# Changing a nanobody against glycine cleavage system H protein

The target was the glycine cleavage system H protein of Xanthomonas campestris pv. campestris.

Target sequence: MSEIPGDLKFLKSHEWARVEGNGRVTVGISDHAQGLLGDLVYVELPAVGDTVQAGNGAAVVESVKAASDVYSPVTGTVVEVNASLSDKPETINEDAYGEGWIFVVEIDDKEQLNELLAPDDYAELLEDDAH

Starting nanobody: DVQLVESGGGLVQPGGSLRLSCAASGFTFSTYAMGWFRQAPGKEREFIGAINSNGGTTYYAVSEKGRFTISRDNSKNTLYLQMNSLRPEDTAVYYCAAADWPGLAGLDEGLYKYWGQGTLVTVSS

Here is the predicted structure of the unmutated complex.
């Protein structure tokens, strides 16, 4: 079982959110998701300045056997993207919770974070999906 | 009880068109990614294409690009496959499949949790 960092929040669609404390939320996909997708070969990043909506696609990750939308966990404005993923998408496979971050959203309503799954709730979801 | 039921298969002449439907029940269709696969006699099941839960992202096998169109109508809990310019090589049992991963559009069978029984498409003169 992959370890689930205690400082993150999650979506059922396997995105993670790290609250940075400055109105910004960093977004990536879980180690579980990258394992199921396999080796990534392409990442479609959003543009800085794009508006994203909670629960809607903001980026795309693609492996040789699958593509998945990366949903934003929050509504806000994209303020940063991990441009290195254009050259080295496998960074997500290697370090999904760290260097594999995908984009950063600036939010104006922090109450959105209350709708996200805590790490224990996400862990329970992964156990249910296994059976 | 989750069910996926394919329909619309049958005999069609080469060059013809056919629209397959996959009726879903027993789950919240709008939160599931869907895929179409097919299996010709004596061959492995192969991926045709996939569509994410809201219909915004589609992904097609390279060999089927331009001839087949996947769509869905979440208000009717139905997935569609429009097949044009059919060839004898398209003869197969066609399956729909569902994954509890809304953003997914994947070609690997292992990503899909639920499967239909299939509908036979025969392309012959």
């Amino acid at each position: 079982m992959s370890e689930i960092p205690g400082d993150l929040k999650f979506l059922k669609s396997h995105e993670w959110a790290r609250v940075e404390g400055n109105g910004r939320v960093t977004v990536g996909i879980s180690d579980h998701a990258q394992g199921l997708l396999g080796d990534l070969v392409y990442v479609e990043l959003p543009a800085v300045g794009d508006t994203v909506q909670a629960g809607n696609g903001a980026a795309v990750v693609e492996s040789v056997k699958a593509a998945s939308d990366v949903y934003s966990p929050v509504t806000g404005t994209v303020v940063e993207v991990n441009a290195s993923l254009s050259d080295k998408p496998e960074t997500i496979n290697e370090d999904a919770y760290g260097e594999g971050w995908i984009f950063v959203v600036e939010i104006d309503d922090k109450e959105q974070l209350n709708e996200l799954l805590a790490p224990d709730d996400y862990a329970e979801l992964l156990e249910d999906d296994a059976h | 009880d989750v069910q996926l039921v394919e329909s619309g298969g049958g005999l069609v002449q080469p060059g013809g068109s056919l629209r397959l439907s996959c009726a879903a029940s027993g789950f919240t269709f709008s939160t599931y990614a869907m895929g179409w696969f097919r299996q010709a006699p004596g061959k492995e099941r192969e991926f045709i294409g996939a569509i994410n839960s809201n219909g915004g992202t589609t992904y097609y096998a390279v060999s089927e690009k331009g001839r087949f169109t996947i769509s869905r109508d979440n208000s009717k809990n139905t997935l569609y496959l429009q097949m044009n310019s059919l060839r004898p090589e398209d003869t197969a049992v066609y399956y729909c499949a569902a994954a509890d991963w809304p953003g997914l559009a994947g070609l690997d069978e292992g990503l899909y949790k639920y499967w239909g029984q299939g509908t036979l498409v025969t392309v012959s003169s």

The site included the target's stretch from Val60 to Tyr71, mostly strands, a patch formed by His14, Ala33, Leu36 and Leu37, and the tail around Asp129. The nanobody reached it mainly through its CDR2 and CDR3 loops. Numbering is sequential along each chain, with no antibody scheme.

All structures and binding outcomes here are computed predictions, not measurements. Each trial changed the template, meaning the best design so far.

## Trial 1: G106I

The binder's Gly106, in CDR3, only grazed the target's Lys65, Ala66 and Ala67. G106I probably loosened binding, according to the prediction, and was dropped. The variant could not be placed reliably. Isoleucine may have been too bulky or too stiff here.

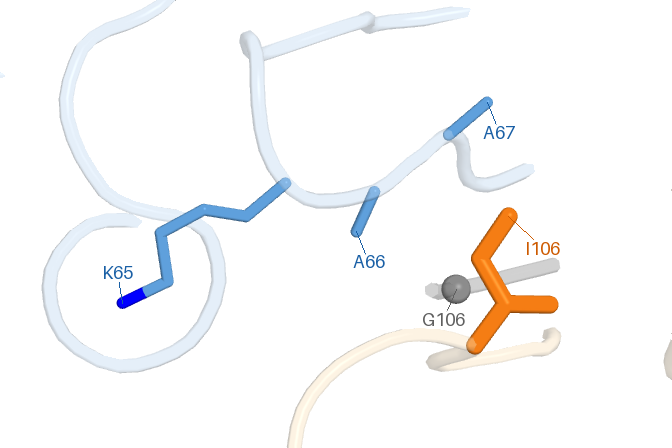
G106I near target Lys65, Ala66 and Ala67, with the old side chain gray, the new one orange and target residues blue. These views use one predicted model apiece and draw its polar contacts as dashes; a bond that most other predictions lack is treated as absent in the text.

## Trial 2: K113D

Lys113, in CDR3, formed a salt bridge with the target's Asp129. When the binder took on K113D, the result was an improvement in predicted binding, and this became the template. Asp113 now sat near Asp129, a like charge, and the binder's Asp108 lost its salt bridge to target Lys65. These contacts do not explain the gain.

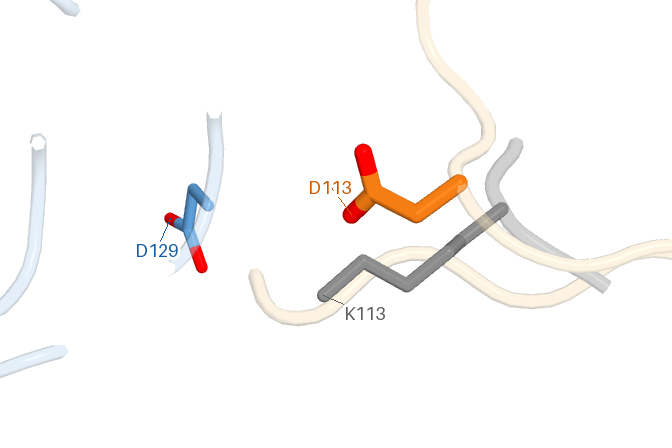
K113D beside target Asp129.

## Trial 3: A105L

Ala105, in CDR3, shared a backbone hydrogen bond with the target's Ala67. The A105L variant was predicted to bind about the same, so alanine stayed. Leucine kept the bond and rested against Ala67. New contacts appeared nearby, but the binder's Thr57 lost its hydrogen bond to target Asp69, perhaps offsetting them.

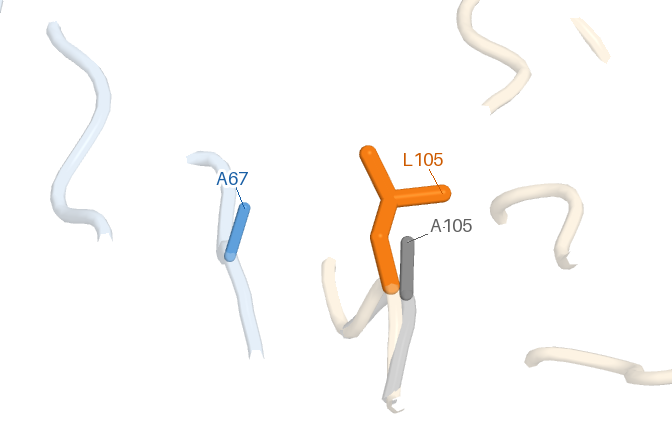
A105L beside target Ala67.

## Trial 4: D113R

The template's Asp113 lay close to the target's negatively charged Asp129. D113R probably left the modelled binding just as tight, and was not kept. Arginine formed a salt bridge with Asp129 and hydrogen bonds to the tail's backbone and His131. Meanwhile, the binder's Asn52 and Thr57 lost their hydrogen bonds to target Asp69, so gains at the tail may have been paid for in CDR2.

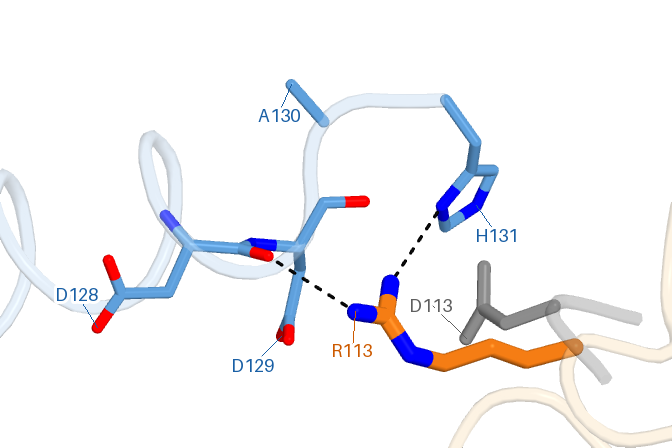
D113R with target Asp128, Asp129, Ala130 and His131.

## Trial 5: A105Y

The binder's Ala105 still held target Ala67 through its backbone. With A105Y, the predicted result was a loss of binding, and the template stood. No dependable arrangement of the complex emerged. Since leucine had been tolerated, the trouble may have been tyrosine's broad, rigid ring.

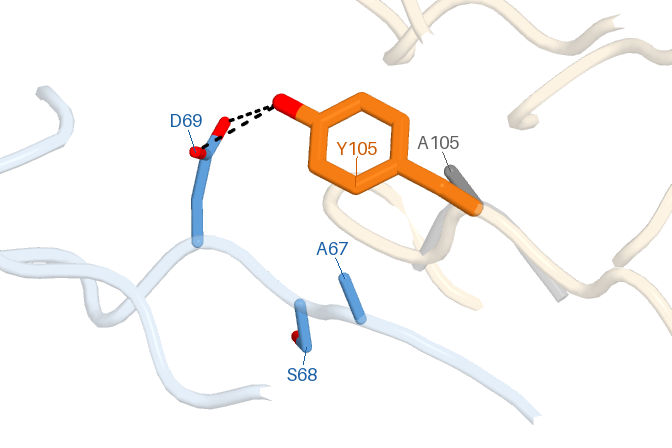
A105Y near target Ala67, Ser68 and Asp69.

## Trial 6: L107F

Leu107, in CDR3, leaned on the target's Lys65 and shared a backbone hydrogen bond with it. The L107F variant was predicted to bind better, and it became the template. Phenylalanine preserved both contacts and also reached target Val64 and Ala66, while the binder's Asp108 and Leu111 gained contacts with Lys65. The ring likely covered this turn of the target more fully.

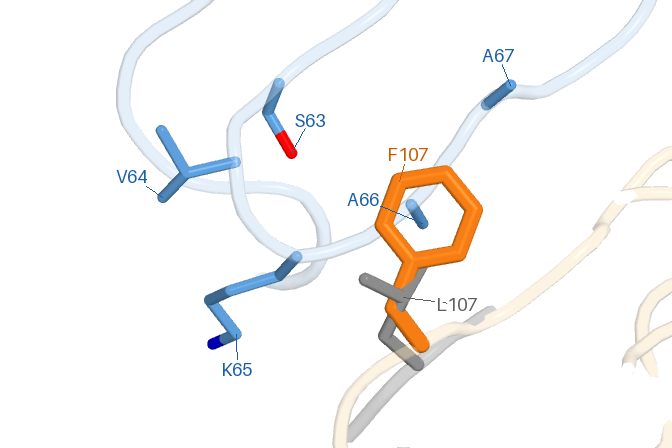
L107F against the target stretch from Ser63 to Ala67.

## Trial 7: T31D

Thr31, in CDR1, lightly brushed the target's Lys12. T31D probably left binding as it was, by the computed result, so threonine stayed. Aspartate made a salt bridge with Lys12, but contacts with target Ser68, Val64 and Leu36 were lost elsewhere. A salt bridge at the rim may have added little, since water competes for exposed charges.

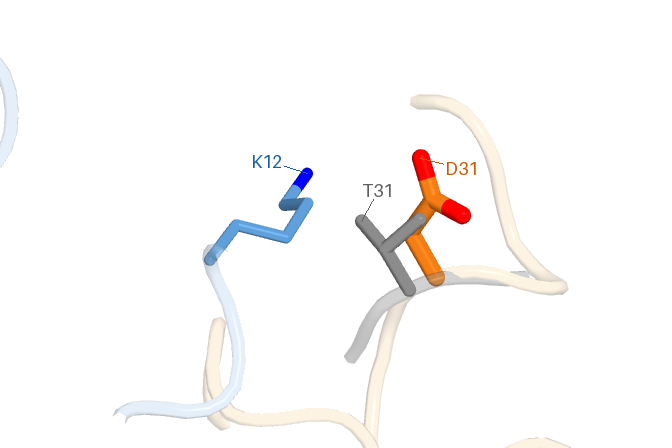
T31D beside target Lys12.

## Trial 8: L111R

Leu111, in CDR3, nestled against the target's Leu36 and Lys65. Taking on L111R brought a large loss of predicted binding, and the change was discarded. The binder's position became uncertain. Arginine plausibly spoiled a hydrophobic contact while bringing positive charge toward Lys65.

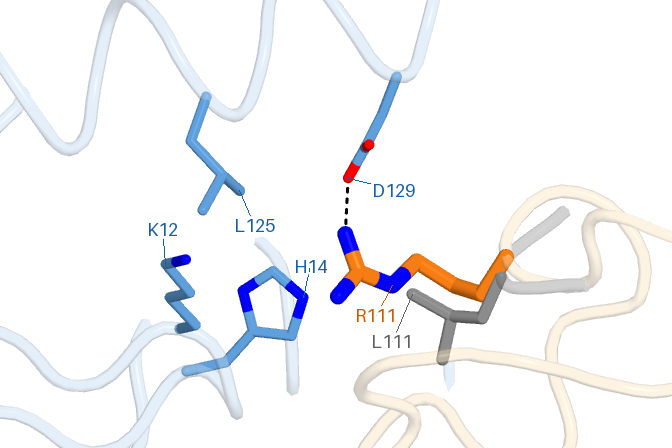
L111R, with the old binder overlaid on the new pose and target Lys12, His14, Leu125 and Asp129 drawn.

## Trial 9: A105M

The binder's Ala105 offered its backbone hydrogen bond to target Ala67. The A105M variant was predicted to bind slightly better, and it was carried forward. Methionine retained the bond and touched target Ala67 and Ser68. The binder's Tyr59 gained a hydrogen bond to target Glu62, while its Trp101 lost one to Ser68. A flexible, unbranched chain may fit better than leucine or tyrosine, although those were tried on an earlier template.

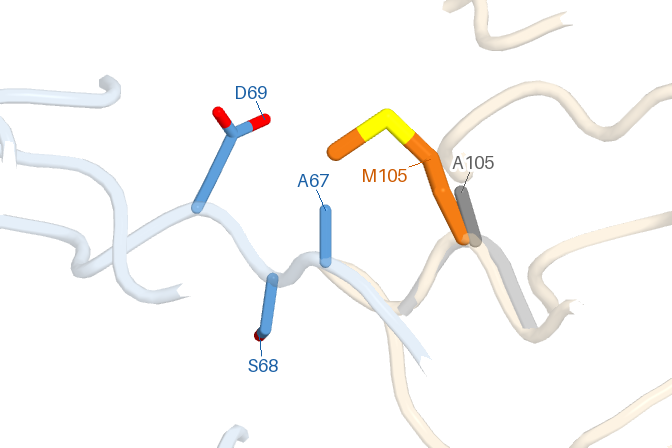
A105M near target Ala67, Ser68 and Asp69.

## Trial 10: W101L

Trp101, in CDR3, lay across the target's His14, Ala33, Leu36 and Leu37. W101L probably left the binder holding far less tightly, judging by the prediction, so tryptophan remained. The model settled on no trustworthy placement. Leucine is hydrophobic too, but was likely too small to span this patch.

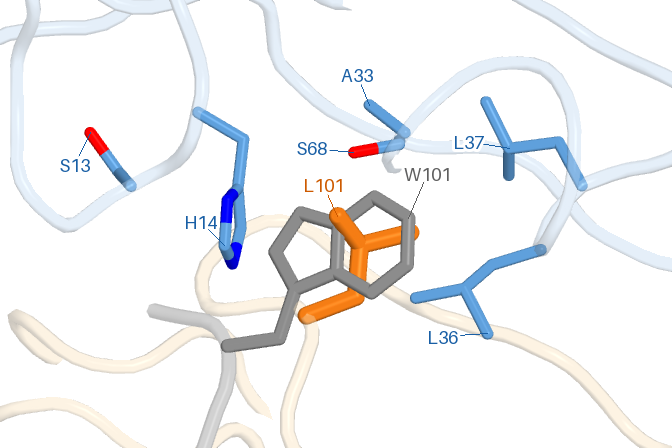
W101L among target Ser13, His14, Ala33, Leu36, Leu37 and Ser68.

## Trial 11: S53W

Ser53, in CDR2, made only glancing contact with the target's Tyr71 in this template. With S53W, the result was essentially no change in predicted binding, and serine stayed. Tryptophan hydrogen-bonded to Tyr71, but the binder's Tyr59 lost its packing against target Ala67, possibly an even trade.

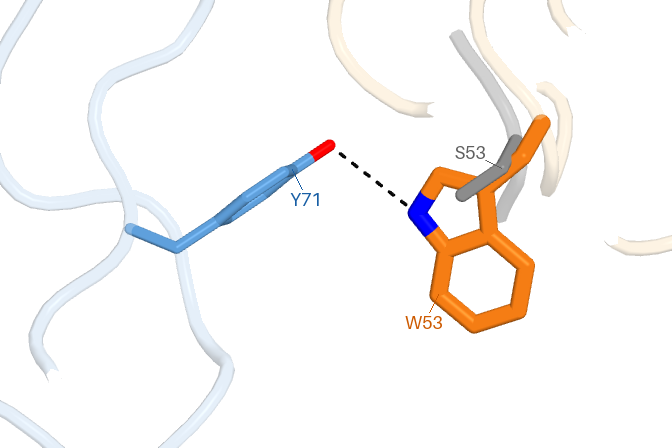
S53W beside target Tyr71.

## Trial 12: L104I

Leu104, in CDR3, skimmed the target's Leu37, Ala66, Ala67 and Ser68. The L104I variant was predicted to bind worse and was set aside. Isoleucine pressed against Ala66 and other contacts appeared, though the binder's Tyr59 lost its hydrogen bond to target Glu62. The contacts give no clear explanation, but branching next to the backbone may have strained the loop.

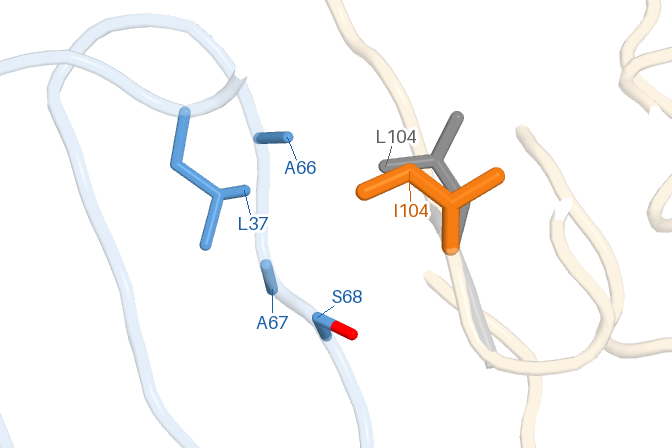
L104I near target Leu37, Ala66, Ala67 and Ser68.

## Trial 13: T57H

Thr57, in CDR2, hydrogen-bonded to the target's Asp69. T57H probably tightened binding, as modelled, and it joined the template. Histidine kept that bond, and the binder's Trp101 regained its hydrogen bond to target Ser68, while its Tyr59 came away from target Ala67. Histidine may have reached Asp69 at a more comfortable angle.

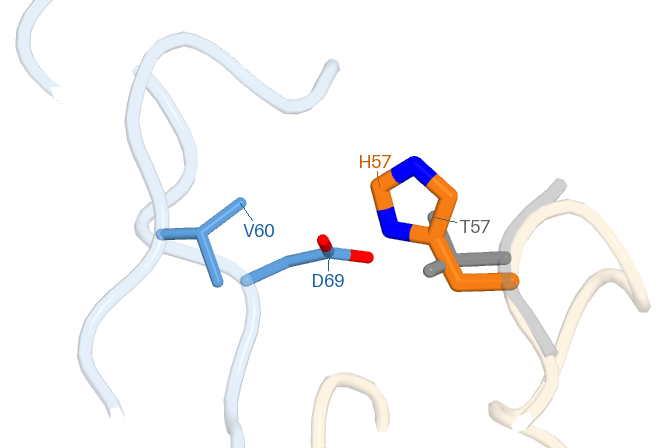
T57H with target Val60 and Asp69.

## Trial 14: F107V

The binder's Phe107 now covered target Val64, Lys65, Ala66 and Ala67. With F107V, the result was a loss of predicted binding, so phenylalanine stayed. Valine kept the backbone hydrogen bond to Lys65 but packed against that residue alone. As with leucine, the smaller side chain seemed unable to match the ring's coverage.

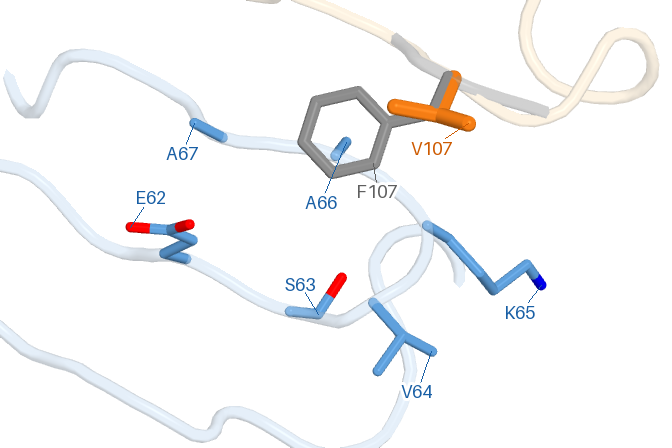
F107V against the target stretch from Glu62 to Ala67.

## The resulting design

The best design combined T57H, A105M, L107F and K113D. It was predicted to bind far better than the start, with a confidently modelled interface.

Final sequence: DVQLVESGGGLVQPGGSLRLSCAASGFTFSTYAMGWFRQAPGKEREFIGAINSNGGHTYYAVSEKGRFTISRDNSKNTLYLQMNSLRPEDTAVYYCAAADWPGLMGFDEGLYDYWGQGTLVTVSS

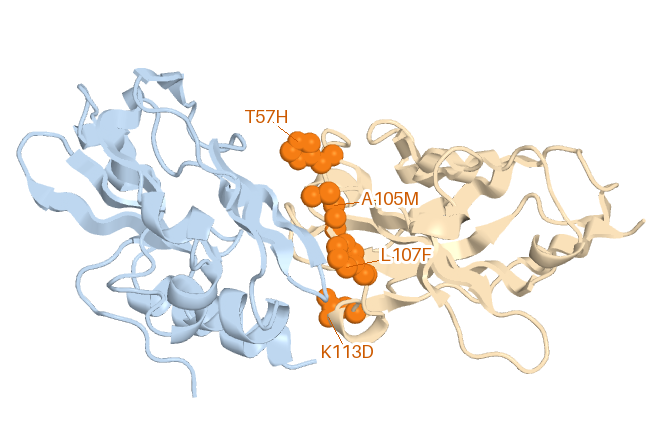
The final complex, with the target pale blue, the binder pale orange and side chains that differ from the start as orange spheres.

## What this target wants

The predictions favor a CDR3 that pairs its backbone with the target's, using binder positions 103, 105, 107 and 108 to meet Asp69, Ala67 and Lys65. Around that frame, they favor well-fitted hydrophobic side chains: tryptophan at 101 over the target's His14 and Leu36 patch, phenylalanine at 107 over the Lys65 turn, leucine at 111 and, slightly, methionine at 105. In CDR2 they favor hydrogen bond donors facing target Asp69, with histidine ahead of threonine at 57. At binder position 113, aspartate beat lysine and roughly tied with arginine, so charge alone was a poor guide.

The predictions argue against shrinking the binder's aromatics at 101 or 107, and against arginine at 111, tyrosine at 105 or isoleucine at 104 or 106. Extra polar contacts from 31 and 53 brought no predicted benefit.